# Nanobody side chains at a helical face of a Fur family regulator

The site posed a problem of mixed chemistry: leucine, methionine and tyrosine side chains lay among charged residues, so a binder had to cover a greasy patch while accommodating its polar rim. The target was a Fur family transcriptional regulator from Sulfurimonas sp., and the binder was a nanobody. All structures and outcomes here were computed, not measured.

Target sequence: MPLESTERYIDLFCSMLKSDKLKCTPIRQDILRAFFKSGHLSIEEILNQVKASKQSVYSTLKLLLSYKIITKQTSNKNIFYELTRGNDHYHLICSRCCEHVEFSDSELIELIDSLAIKKNFKTNKLDIALYGLCEKCDIDN

Starting nanobody: DVQLQASGGGSVQAGGSLRLSCVASQNVSSFDLLGWYRQVPGSQRERVALILFGVPNYAGSVEGRFTISRDNAKNSIYLQMNNLKPEDSAVYYCRAWSGGDYWGQGTQVTVSS

Structure prediction before any mutation:
Amino acid sequence: MPLESTERYIDLFCSMLKSDKLKCTPIRQDILRAFFKSGHLSIEEILNQVKASKQSVYSTLKLLLSYKIITKQTSNKNIFYELTRGNDHYHLICSRCCEHVEFSDSELIELIDSLAIKKNFKTNKLDIALYGLCEKCDIDN
Amino acid sequence: DVQLQASGGGSVQAGGSLRLSCVASQNVSSFDLLGWYRQVPGSQRERVALILFGVPNYAGSVEGRFTISRDNAKNSIYLQMNNLKPEDSAVYYCRAWSGGDYWGQGTQVTVSS
């Protein structure tokens, strides 16, 4: 995610915390920034990147989990957390009427992930737009 | 300057269903956060369900019963509320955020036992 998009997300996160009567501390902000930088983190990796107590890290992870911003994963008895990928969306945009259709396809996401892995690229989010003609505008094919 | 118009509230018996709608004056695809909060008189607003960068999340008290959705063609978001409980009675507000913070006028939901 671009740096400017990261800071907008941090601002939004702070707004959500404030609405829930929670403080958007610098530590909480820095932990979320670390996830946008790395995509996935163990607790040890978070502690190495952010000067925070273990208690503060666990408290923040609990909030991020409750908002579904991250998910908890276990691999080879190691626990790590990663940004949620559940709403990668594809946009179909009619070039004539400019109507937008959103869809999601798990097979396409898996294919794109495998291609990114071959390029040693860690994907955080997909946002793909396809331009063409909708059914209404494609009268003669 | 974004305007949000919430509707679909009403009175329903416990166990019933309601569907809330919120129509935006601008394209809803341009917002980073879309969602619903609720407020009981004398209390602060609480999160109900949000779509945050396209990812839904729910307060624990409504998870499994409520579903948030978006329709970009109609510039609308929806909250499907099933298995309603008296504790769900509140004024429901829709919210949109994209650097600016916009709130709808609210719609009353009353669930009787």

Numbering runs sequentially along each chain, not by an antibody scheme. Every swap was made in the nanobody and compared with the baseline, the best design up to that round.

## CDR1 and CDR2 over the helices

Round 1 tested L33F in CDR1, where the leucine had rested on target L12 and M16. The swap made predicted binding weaker. The variant could not be placed reliably, perhaps because a rigid ring was too bulky there.

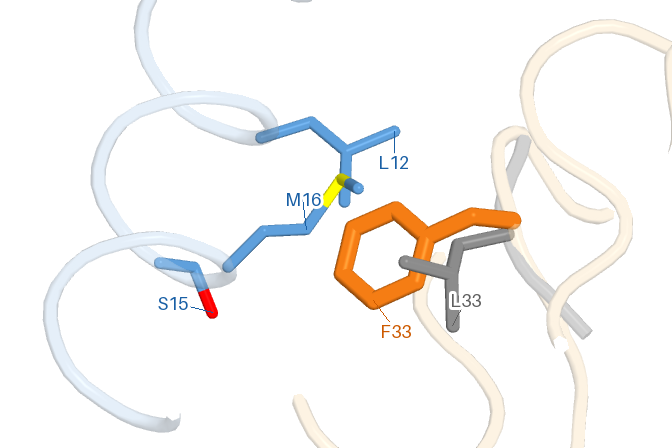
L33F overlaid on the earlier pose, with the old side chain gray, the new one orange and target L12, S15 and M16 blue. In every panel, a dashed line is a polar contact in that particular model; a bond that most other predictions lack is treated as absent in the text.

Round 2 tested L52H in CDR2, replacing a leucine that lay against target Y9, L12, M16 and I69. Under this swap, computed affinity hardly moved, and the baseline stayed. The binder shifted: histidine hydrogen-bonded to target Y9 and the backbone of Y67 and K68, and leaned on K68 and I69, while binder F53 reached target T84 and R85. These gains may have offset the lost hydrophobic cover.

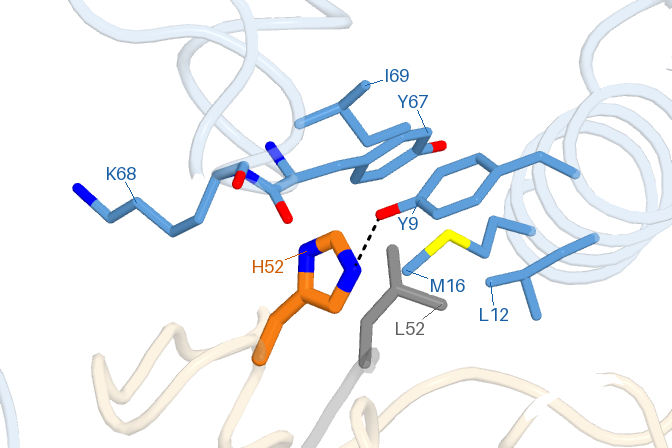
L52H with target Y9, L12, M16, Y67, K68 and I69.

Round 3 tested N57R. This CDR2 asparagine had hydrogen-bonded to the backbone of target Y67 and touched both Y67 and K68. When arginine was introduced, the modelled complex was weaker. Its geometry was uncertain, but a long cation probably suited neither the short backbone contact nor the neighbouring lysine.

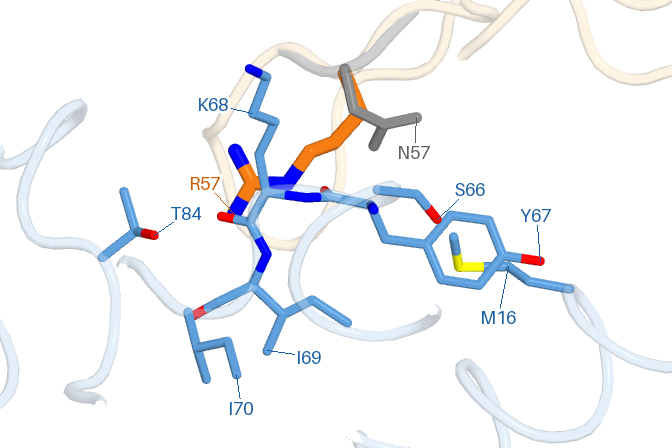
N57R overlaid on the earlier pose, near target Y67, K68 and I69.

## Charged positions in CDR3 and CDR1

Round 4 tested R95S, removing a CDR3 arginine that had hydrogen-bonded to target S15. Introducing serine decreased predicted affinity. No dependable pose emerged; serine can form hydrogen bonds but was presumably too short to make this one.

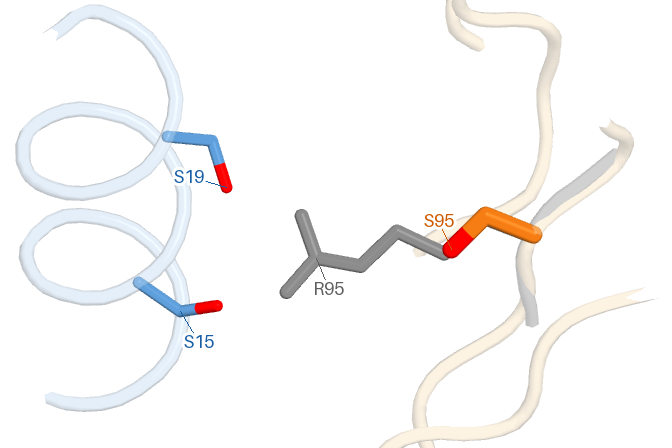
R95S overlaid on the earlier pose, with target S15 and S19.

Round 5 tested D101I, at a CDR3 aspartate that only grazed target S15. With isoleucine, affinity was expected to decrease. The variant lacked a trustworthy pose, and so marginal a contact did not explain the loss.

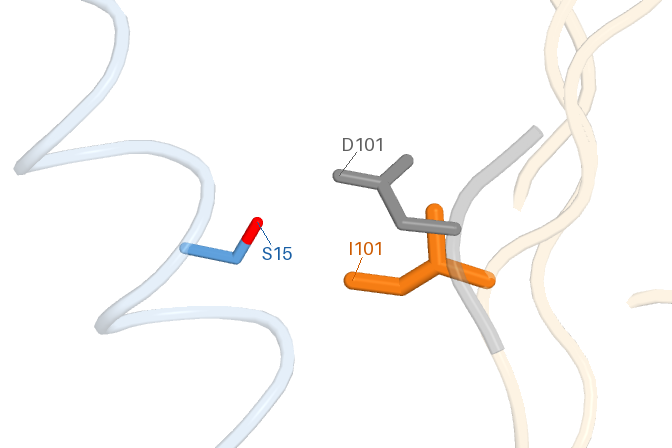
D101I beside target S15.

Round 6 tested D32Y in CDR1, where aspartate had formed a salt bridge with target R8. The swap was a roughly neutral change for predicted binding and was not kept. Tyrosine made no lasting target contact, suggesting that the salt bridge contributed little.

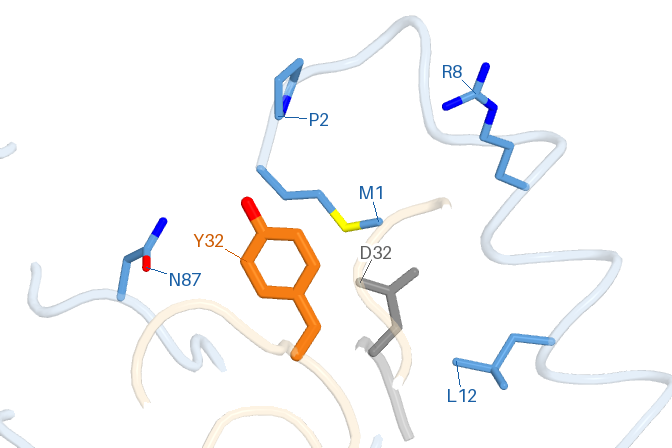
D32Y near target R8 and L12.

## CDR2 along the edge of the patch

Round 7 tested N57G, again replacing the asparagine that met target Y67 and K68. Glycine made modelled binding weaker and left the placement unresolved. Like arginine, it lacked the short amide, which pointed to that group's fit against the target backbone.

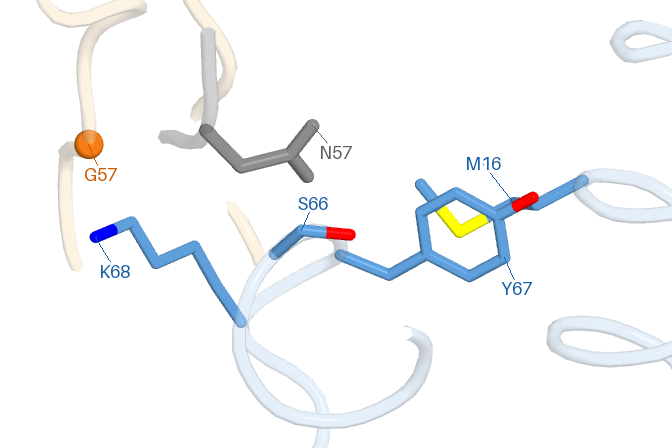
N57G with target M16, S66, Y67 and K68.

Round 8 tested L50F, at a CDR2 leucine in contact with target M16. Under this swap, predicted affinity stayed about level, and leucine was retained. In a shifted pose, the ring lay against target Y67 and K68. Binder L52 exchanged target M16 for K68, and binder D101 hydrogen-bonded to target S15. Contacts seemed to have been traded without net gain.

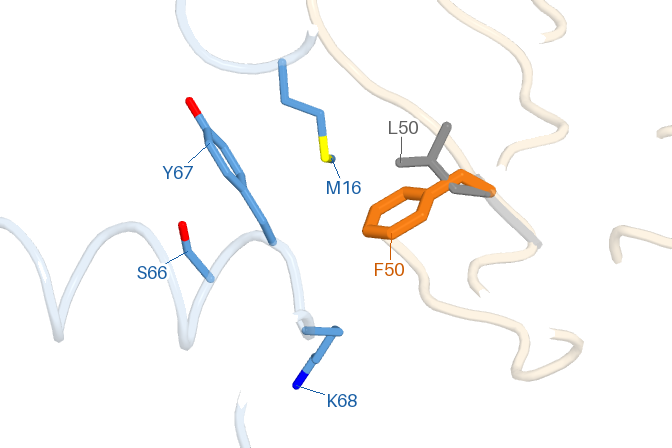
L50F with the old binder overlaid on the new pose, near target M16, Y67 and K68.

Round 9 tested G54N, where the glycine backbone had hydrogen-bonded to target N87. With asparagine, the computed complex was tighter, and this variant became the baseline. The new residue only brushed N87, so direct contacts did not account for the gain; a change in loop conformation was one possibility.

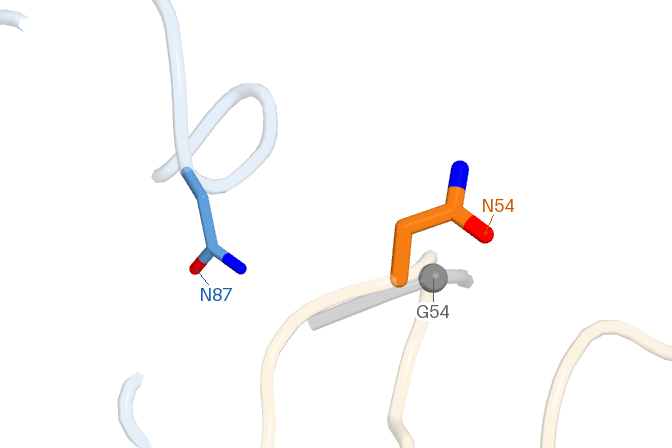
G54N beside target N87.

## CDR3 and the CDR2 flank

Round 10 tested W97Y. The CDR3 tryptophan had spread across target R8, D11 and L12. Introducing tyrosine decreased predicted affinity. No reliable arrangement was found; the phenol may have given up some of the indole's contact while remaining a large, rigid group.

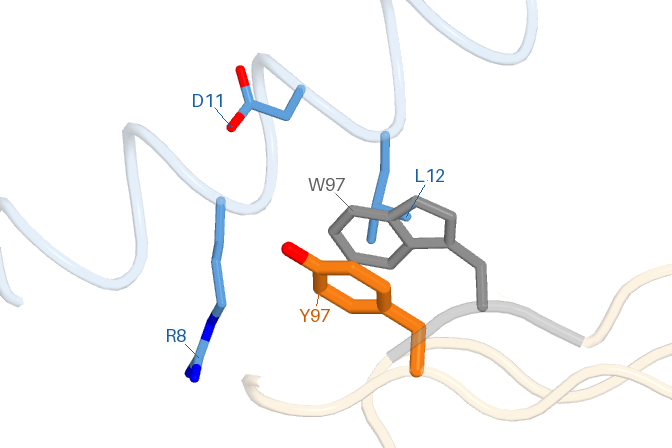
W97Y with target R8, D11 and L12.

Round 11 tested P56I, at a CDR2 proline that made glancing contact with target K68. With isoleucine, affinity was predicted to fall. The pose was uncertain, and the proline may have mattered more for restraining the loop than for touching the target.

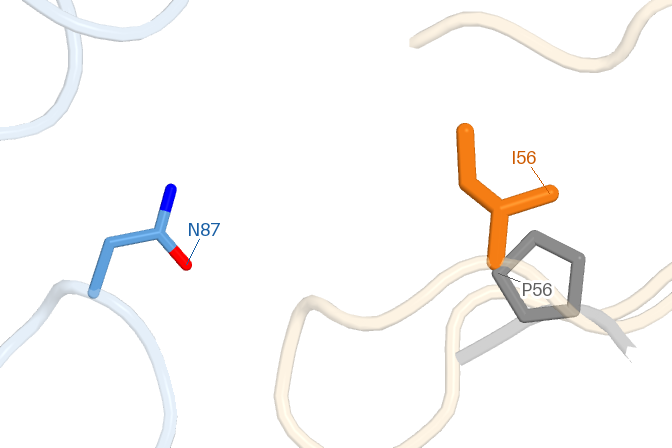
P56I with target N87.

Round 12 tested N57R on the G54N baseline, where N57 still hydrogen-bonded to the backbone of target Y67 and touched Y67 and K68. The swap was a large setback for predicted binding. Again no credible pose formed, consistent with a poor match in length and charge.

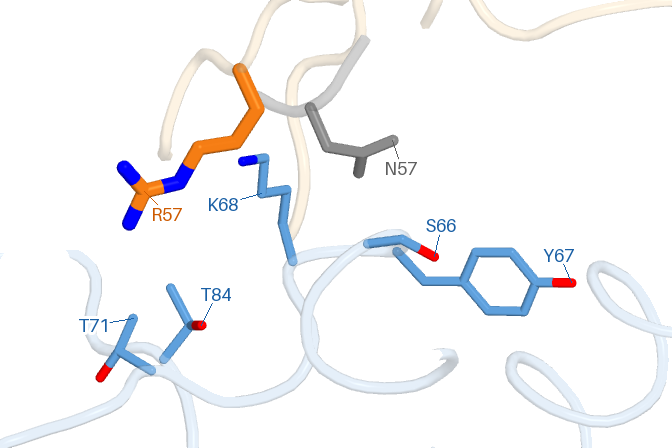
N57R near target S66, Y67 and K68.

## CDR3 facing the N-terminal helix

Round 13 tested R95F, replacing the arginine hydrogen-bonded to target S15. Phenylalanine made computed binding weaker, with no well-defined complex. Since a small polar residue and a large nonpolar one had both lost ground, the position probably needed reach and hydrogen bonding together.

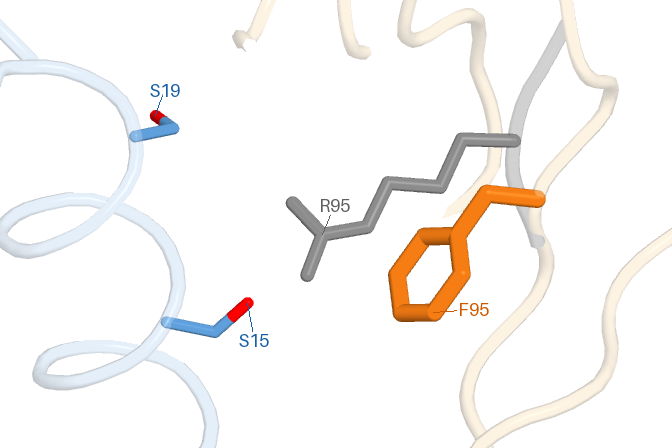
R95F with target S15 and S19.

Round 14 tested W97V, at the tryptophan covering target R8, D11 and L12. Under this swap, predicted affinity moved sharply upward, and the variant became the baseline. Valine touched only L12. Relative to the preceding baseline, binder L50 gained contact with target M16, binder L52 with target Y9, and framework E63 formed a salt bridge with target K68. Binder Y37, Q44 and L52 lost contact with target S19, K21 and I69, respectively. A compact aliphatic group may have let the binder settle in a way that neither aromatic ring allowed.

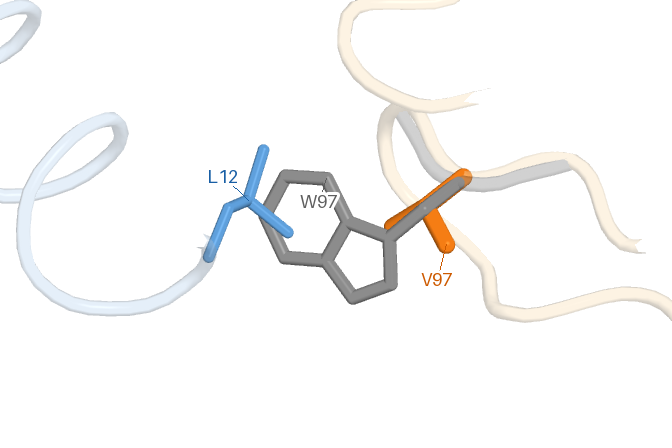
W97V with the old binder overlaid on the new pose, beside target L12.

Round 15 tested S98R in CDR3, where serine by then had no persistent target contact. When arginine was introduced, the predicted complex was tighter, and the swap was kept. Arginine made no stable contact either, while binder L33 lost target M16 and binder F53 lost target L12. The contacts left this gain unexplained.

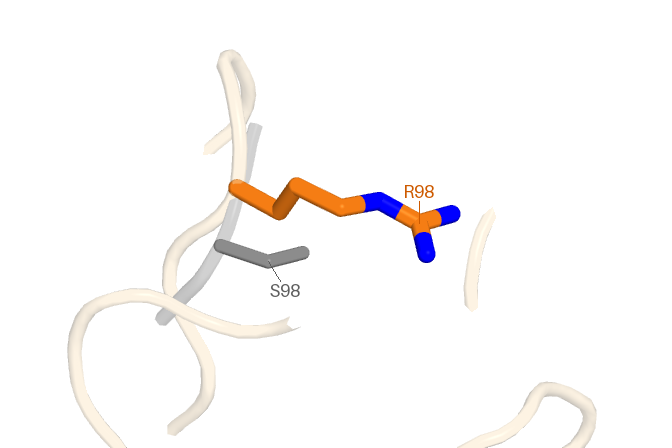
S98R, with no target residue close enough to be drawn.

## What the predictions favored

The best design carried G54N/W97V/S98R. It had a confidently modelled interface and was predicted to bind far better than the start.

Final nanobody: DVQLQASGGGSVQAGGSLRLSCVASQNVSSFDLLGWYRQVPGSQRERVALILFNVPNYAGSVEGRFTISRDNAKNSIYLQMNNLKPEDSAVYYCRAVRGGDYWGQGTQVTVSS

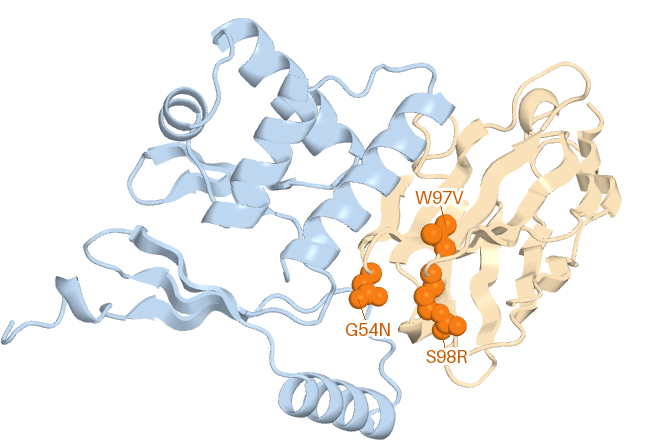
The final complex, with the target pale blue, the binder pale orange and side chains that differ from the start shown as orange spheres.

The predictions favored aliphatic cover of the target's hydrophobic patch: binder L33 and V97 on target L12, binder L50 on M16, and binder L52 on Y9, L12 and M16. Around it, binder F53 lay against target M1, R8 and Y9, binder V55 against T84, and binder N57 and R47 against Y67. Salt bridges joined binder D32, R47 and E63 to target R8, D20 and K68, respectively, although the first had appeared dispensable.

The models also preferred asparagine at binder position 54 and arginine at 98, for unclear reasons. They favored keeping binder P56, N57, R95 and D101, even though only N57 was among the main final contacts. Histidine at 52 and phenylalanine at 50 offered no advantage. The choices to avoid were phenylalanine at 33, aromatic rings at 97, arginine or glycine at 57, serine or phenylalanine at 95, and isoleucine at 56 or 101.